Client: The target is a cyanobacterial HAD-superfamily hydrolase, subfamily IA, variant 3.

Target sequence: MTAGLLFDMDGVIVDSEPIHARAGAIALQRCHLSLDLAPISLQFKGRTDRDMFEYLVQHQTDTPPAEQPLLVQRLIEEKAKAFGELLAEVPLVPGVLEFLAASRQRFSALAVTTSAIRRDQAQIFQRFDLHRWFDAVITAEDIQRAKPDPEPYLKTAAAVGLDPALCWVIEDSTHGIRAAKGAGCFAVGLTTAFTAEELRHAGADVVVDSFAELAALLFARASRSDNLPV

Starting nanobody: QVQLVESGGGLVQPGGSLRLSCAASGIIGDILFAGWYRQAPGKQRELVARSISDDDINYADSVKGRFTISRDNDKSTVYLQMNSLKPEDTAVYYCNILLLGPRTDKIITSWGQGTQVTVSS

Folding the sequences together gives this model.
Amino acid sequence: MTAGLLFDMDGVIVDSEPIHARAGAIALQRCHLSLDLAPISLQFKGRTDRDMFEYLVQHQTDTPPAEQPLLVQRLIEEKAKAFGELLAEVPLVPGVLEFLAASRQRFSALAVTTSAIRRDQAQIFQRFDLHRWFDAVITAEDIQRAKPDPEPYLKTAAAVGLDPALCWVIEDSTHGIRAAKGAGCFAVGLTTAFTAEELRHAGADVVVDSFAELAALLFARASRSDNLPV
Amino acid sequence: QVQLVESGGGLVQPGGSLRLSCAASGIIGDILFAGWYRQAPGKQRELVARSISDDDINYADSVKGRFTISRDNDKSTVYLQMNSLKPEDTAVYYCNILLLGPRTDKIITSWGQGTQVTVSS
């Protein structure tokens, strides 16, 4: 059975975490909150902005519970706006376009599973012309339970018509690895944010430091096959 | 099409040993990954042992020093030698391979149907 390949976006396709952090800080400032996201950034790596801002508003403000959902929604909207203003500074992860080109003909489906909101995802896709590579995209709006819950990867596998057991996930976060394994997928850890040991501990089946390393693993022919009779 | 058949499971007393086999049949290209997984009732399927090459082998912490993955490429077979078995090793064991198709360059994955290992107390 030909495998499917499901990509996380932030830290896998684009090296966007610093820009998300700056956009989050701008959102806090525009909402008149003197708070720092840095202490919780790794705690929420791979999770949604909603999860992060709900935690922040509940635990680090005195906002009454009835008013918290409105403040969270404003923070999400202001972060999305600020991210768009900073979009030009977001780079691709090295080697990703070459890897996508090599993968397109070898996998039955390519898809994206992101904890980012659709607005951010769409802006990234527009800038780098990524629509041509992917058969489906699942964003924060498409799910009820974020990573590490398996739902995001279950929905992505369903969107491309594949059993999750036939899907490989490329992830850079421990929450994302746990989500992929909970869905029954094969998980590749990419060390852009976490160490190889941390990703293996989360359940990664393979860990690589780059797309060049992953391509060598997946696409190099063994020298023994060169010796088979014609 | 690659088909996998696991065998070698069964009932064993604590401290005992079993050797699981995963025989691959069909047109087999280059095997890129071979792994053994297990799933206990009510739990997620977990990686037990994996091999990418003779020098790139990993084990789950819970089985290190007790389990050994190996290959016999001439027989197209992957093995899991399980020693010093414990009741918590009770699970259905699955093998998985990833291969590069011999004529198509397609990435193919295949899973076995599973073999039951039960370690009695």

Consultant: All structures and binding outcomes here are computed predictions, not measurements.

Client: Numbering sequentially along each chain, what does the first trial, F33M with I108Y, do?

Consultant: Predicted affinity falls. The binder's Phe33 in CDR1 rests against the target's Phe186 and Val206, and Ile108 in CDR3 against the target's Met1. The variant cannot be placed reliably, and neither replacement can be singled out.

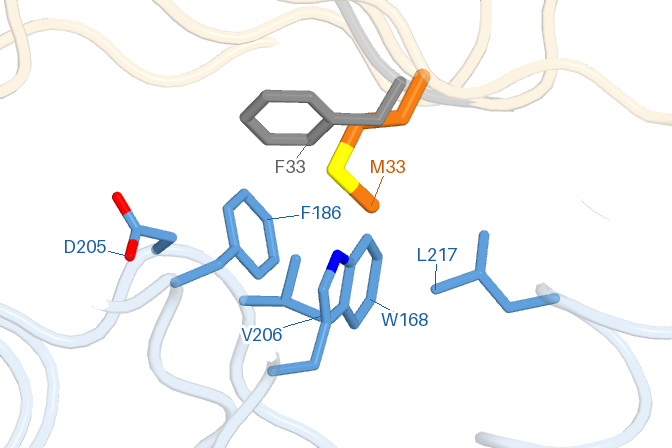
F33M near the target's Trp168, Phe186 and Val206, with the old side chain gray, the new one orange and target residues blue. These views use one predicted model apiece and draw its polar contacts as dashes; a bond that most other predictions lack is treated as absent in the text.

Client: What about T109N in CDR3?

Consultant: It is predicted to impair binding. The binder's Thr109 pairs its backbone with the target's Met1 and leans on Leu166. Threonine favors extended backbones, which may help here, but the variant's placement is too uncertain to tell.

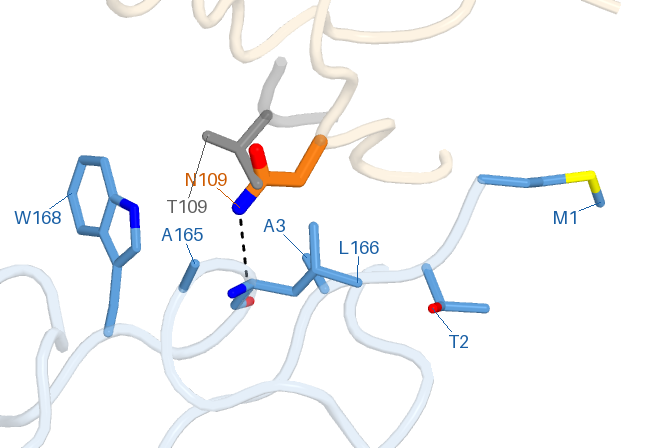
T109N near the target's Met1, Thr2 and Leu166.

Client: And K106Y, also in CDR3?

Consultant: Predicted affinity falls sharply. The binder's Lys106 lies against the target's Thr2 and Arg106 and hydrogen-bonds to its Gln105 backbone. No dependable complex emerges with tyrosine, whose ring may be a poor substitute for a flexible chain.

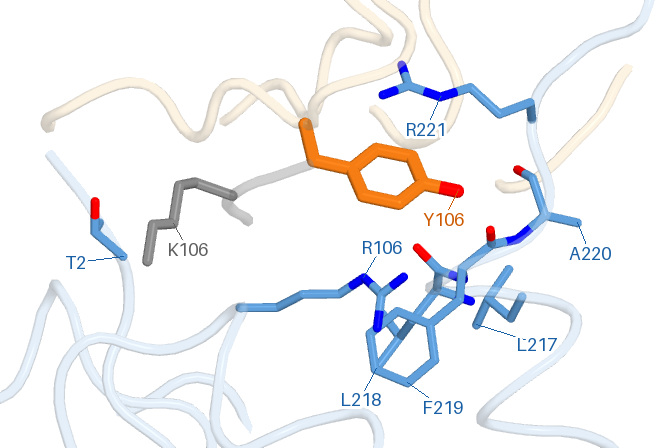
K106Y laid onto the parent's pose, near the target's Thr2 and Arg106.

Client: How do L32F and R50K fare?

Consultant: They are predicted to impair binding severely. The binder's Leu32 in CDR1 touches the target's helical Leu218, while Arg50 in CDR2 hydrogen-bonds to the target's Asp205 backbone. A bulkier ring or shorter basic chain could disturb these contacts, but the new arrangement is unresolved.

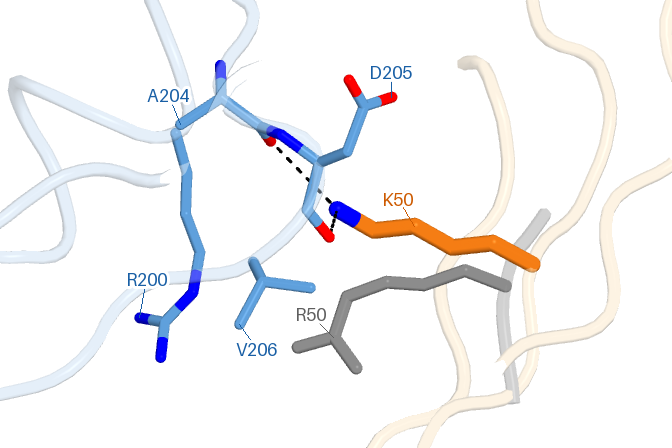
R50K near the target's Arg200 and Asp205.

Client: Suppose K106Y comes with L100E?

Consultant: Predicted affinity falls steeply, with no trustworthy pose. The binder's Leu100 in CDR3 lies along the target's Arg221, a plausible partner for glutamate. Since K106Y alone already gives a large loss, this says little about Glu100.

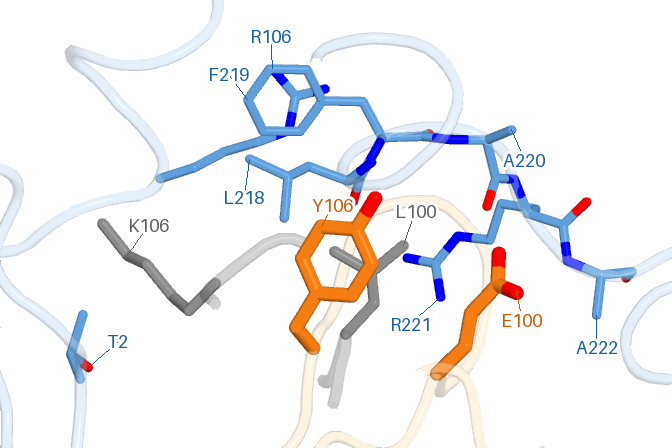
K106Y and L100E laid onto the parent's pose, near the target's Arg106 and Arg221.

Client: What happens with L100D and T109K?

Consultant: Predicted affinity falls a long way. Both put charges where the parent leans on the target, at its Arg221 and Leu166. Burying charge can be costly, though without a credible complex the cause stays open.

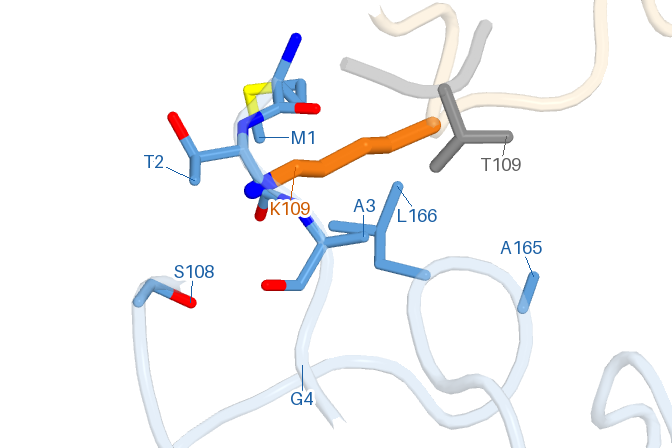
T109K laid onto the parent's pose, near the target's Met1 and Leu166.

Client: And P102K in CDR3?

Consultant: It is predicted to improve binding and becomes the parent. Neither proline nor lysine keeps steady contact with the target, but the pose shifts and the binder's Leu100 reaches the target's Phe219. Removing proline's constraint may let the loop settle better.

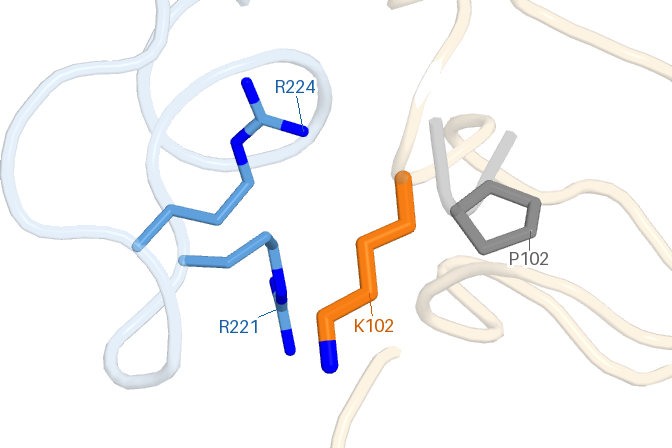
P102K near the target's Arg221 and Arg224.

Client: What does this parent make of R50S with N58A, both in CDR2?

Consultant: Predicted affinity is essentially unchanged, so the parent stays. Serine gives up the hydrogen bond to the target's Asp205 but also removes a positive charge near its Arg200, and these effects may cancel. Binder position 58 only grazes that arginine either way. The pose shifts, bringing the binder's framework Leu47 against the target's Asp205.

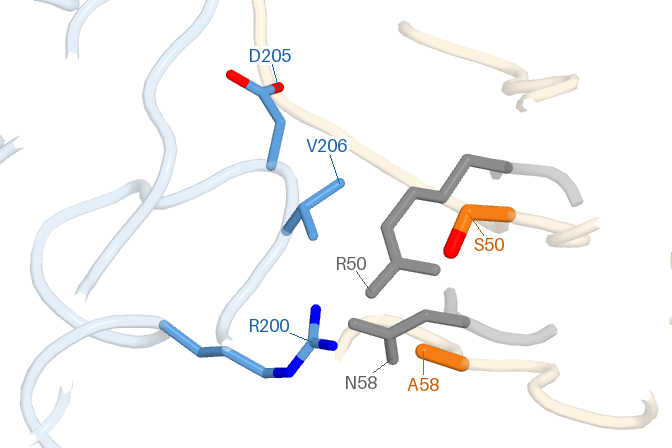
R50S and N58A near the target's Arg200 and Asp205.

Client: How about K106R with T109N?

Consultant: Predicted affinity rises, and both are carried forward. The binder's Asn109 pairs backbones with the target's Thr2 instead of Met1, touches Ala3 and Leu166, and hydrogen-bonds to the Leu166 backbone. The binder's new Arg106 makes only glancing contact.

As the pose shifts, the binder's Ile107 gains contact with the target's Arg106, and Trp111 with its Ala165. The binder's Phe33 leaves the target's Val206, Tyr37 loses its hydrogen bond to Asp205, and Arg50 moves away from Arg200. T109N alone was unfavorable on the starting design, so context seems to matter.

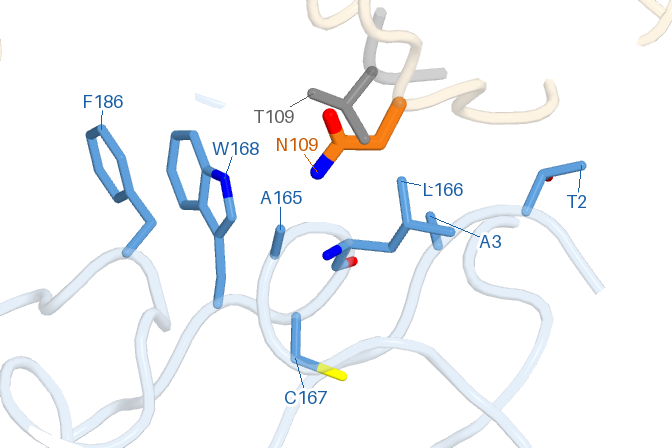
T109N near the target's Thr2, Ala3 and Leu166.

Client: What if N109S follows?

Consultant: It is predicted to impair binding greatly. Serine only brushes the target's N-terminus, Ala165 and Leu166, losing asparagine's hydrogen bonds. It is probably too short to bridge these segments.

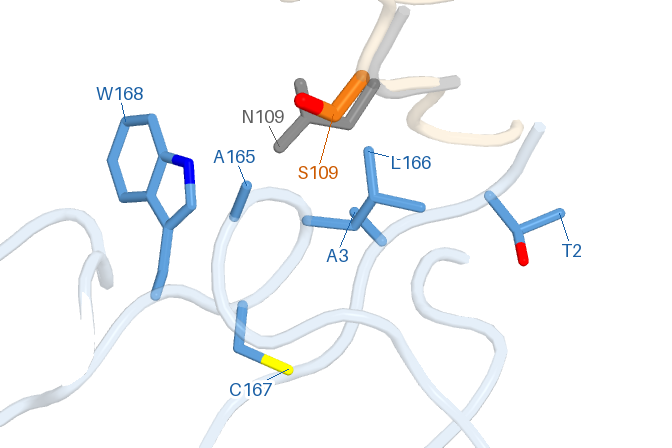
N109S near the target's Thr2, Ala3 and Leu166.

Client: And L98V in CDR3?

Consultant: Predicted affinity falls markedly. Valine still touches the target's Trp168, and the binder's Phe33 gains contacts with the target's Val206, Leu217 and Leu218. However, the binder's Ile107 loses contact with the target's Arg106, and Asn109 with Ala3 and the Leu166 backbone. Leucine's extra length may keep CDR3 properly seated.

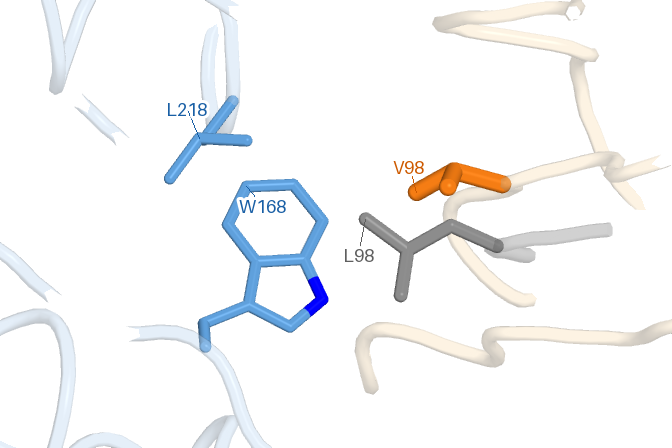
L98V near the target's Trp168 and Leu218.

Client: What comes of K102T with R106K?

Consultant: Predicted affinity falls. The binder's Thr102 skims the target's Arg221, and the restored Lys106 regains contact with the target's Gln105 backbone and Arg106. The binder's Leu100 and Gly101 also form backbone hydrogen bonds to the target's Arg221. These gains do not explain the decline.

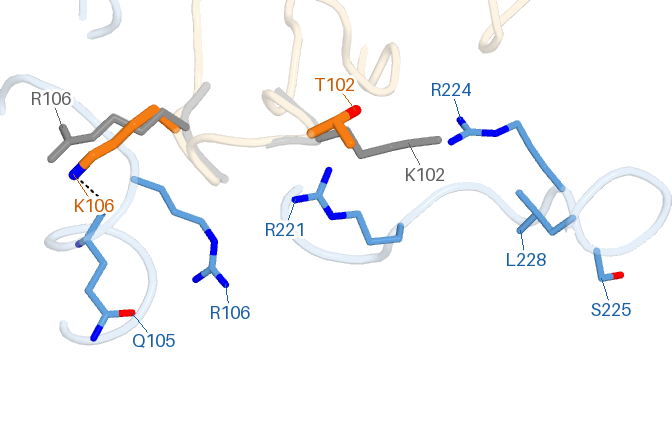
R106K and K102T near the target's Gln105, Arg106 and Arg221.

Client: And D30E in CDR1 with R106Q?

Consultant: The pair is predicted to impair binding heavily. The binder's Asp30 touches the target's Ala222, whereas the longer Glu30 forms a salt bridge with its Arg221. The binder's Gln106 hydrogen-bonds to the target's Gln105 backbone and touches its Arg106. Again, attractive contacts leave the result unexplained.

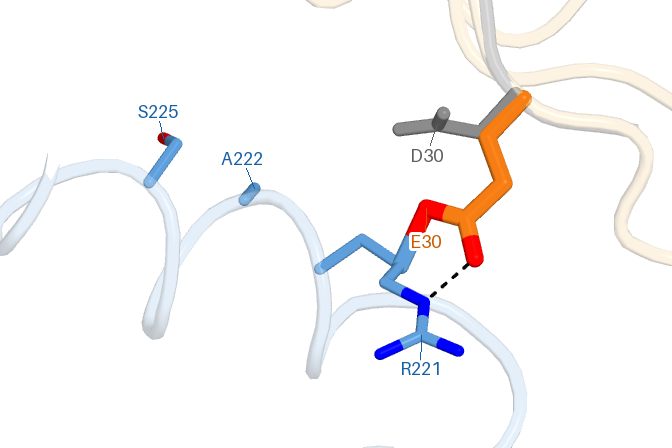
D30E near the target's Arg221 and Ala222.

Client: How does R50T with L100K do?

Consultant: Predicted affinity falls drastically, and the binder has no convincing placement. The parent's Arg50 hydrogen-bonds to the target's Asp205, while Leu100 just grazes the target's Arg106. Serine at 50 was tolerated earlier, so repulsion between Lys100 and nearby target arginines is a reasonable, unproven suspect.

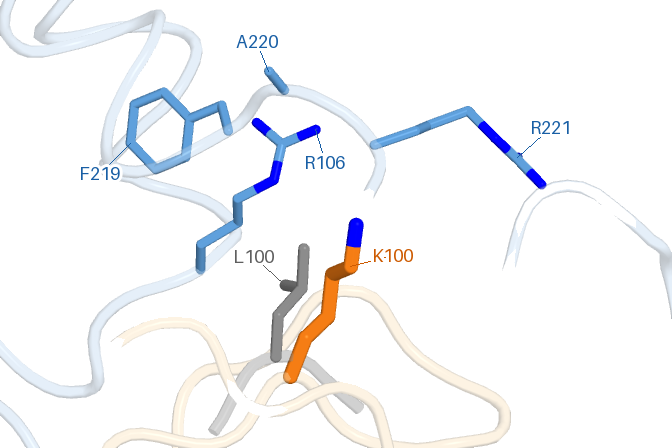
L100K near the target's Arg106, Phe219 and Arg221.

Client: What about L32P with K102R?

Consultant: They are predicted to improve binding, giving a new parent. The binder's Pro32 keeps leucine's contact with the target's Leu218 and may stiffen CDR1. The binder's Arg102 sits near the target's Arg224, a like charge unlikely to help directly. Meanwhile, the binder's Leu100 and Gly101 gain backbone hydrogen bonds to the target's Arg221, and the binder's Arg106 bonds to the Gln105 backbone. Similar bonds appeared with K102T and R106K, so they cannot be the whole explanation.

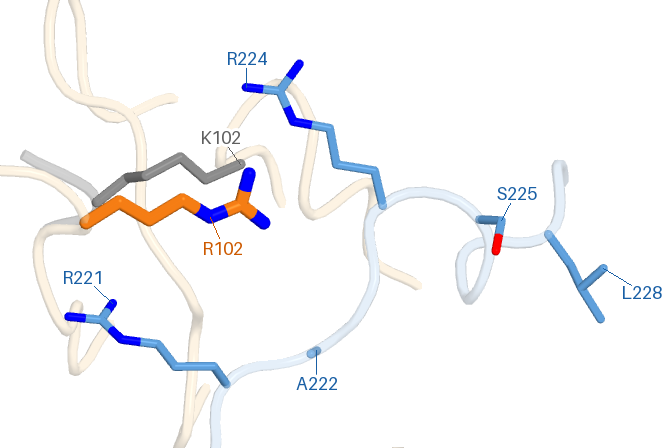
K102R near the target's Arg221 and Arg224.

Client: And I52R in CDR2 with D105E in CDR3?

Consultant: Predicted affinity falls substantially. The binder's Ile52 contacts the target's Val206 and Leu217, but arginine keeps only Leu217. The binder's Glu105 preserves aspartate's salt bridges to the target's Arg106 and Arg221. The pose shifts: the binder's Phe33 gains the target's Val206, while Asp30 loses its salt bridge to Arg221 and Pro32 leaves Leu218. Charge on a hydrophobic patch may be responsible, though the longer acid could contribute.

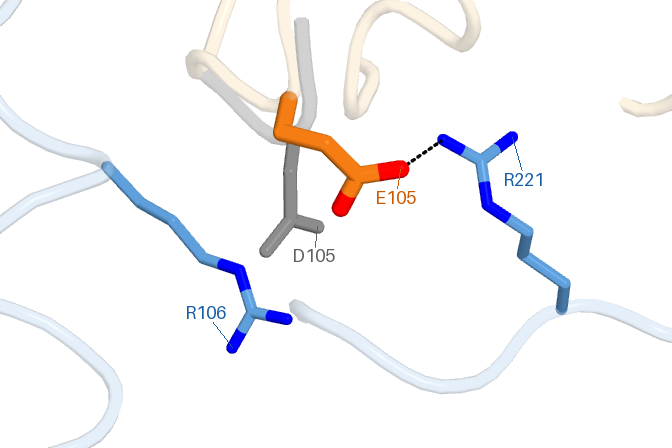
D105E near the target's Arg106 and Arg221.

Client: What do L100I and I108L do?

Consultant: They are predicted to impair binding strongly, leaving no reliable complex. The parent's Leu100 nestles against the target's Phe219 and Arg221, whereas Ile108 only brushes its Thr2. Both replacements merely move a branch point, so shape may matter, but their effects cannot be separated.

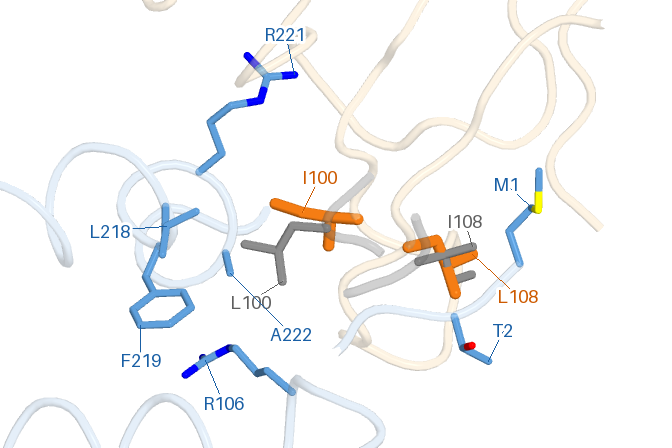
L100I and I108L near the target's Thr2, Phe219 and Arg221.

Client: Which design comes out best overall?

Consultant: The one carrying L32P, P102R, K106R and T109N. Its modelled interface is confident, and its predicted binding is far better than the starting design's.

Final sequence: QVQLVESGGGLVQPGGSLRLSCAASGIIGDIPFAGWYRQAPGKQRELVARSISDDDINYADSVKGRFTISRDNDKSTVYLQMNSLKPEDTAVYYCNILLLGRRTDRIINSWGQGTQVTVSS

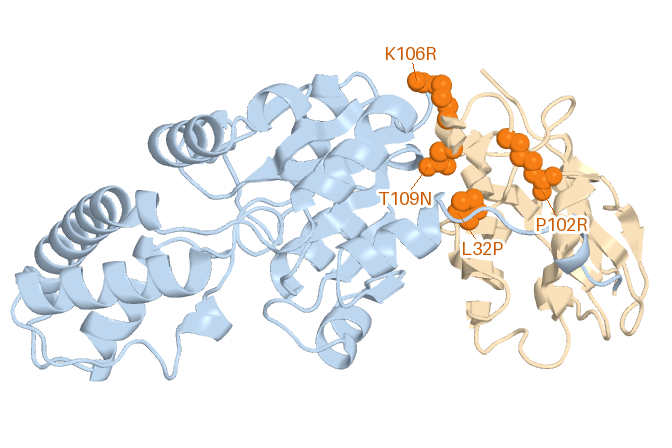
The whole final complex, with the target pale blue, the binder pale orange and side chains that differ from the start as orange spheres.

Client: So what does this target want from a binder?

Consultant: The predictions favor hydrophobic side chains over its nonpolar surface: the binder's Phe33 and Leu98 on the target's Trp168, with Phe33 also on Phe186, Ile52 on Val206 and Leu217, Pro32 on Leu218, and Leu100 and Ile107 on Phe219. They favor the binder's Asp30 facing the target's Arg221, and Asp105 bridging that residue and the target's Arg106.

CDR3 also supplies backbone hydrogen bonds, with the binder's Asn109 linking the target's Thr2 and Leu166 in the final context. The best design has arginine at binder positions 102 and 106, although neither is tested alone, and Arg50 appears more negotiable.

The clearest things to avoid are tyrosine at binder position 106, valine at 98 and serine at 109. Charges at 52 or 100 and longer acids at 30 or 105 also look unfavorable, but that evidence comes only from paired replacements.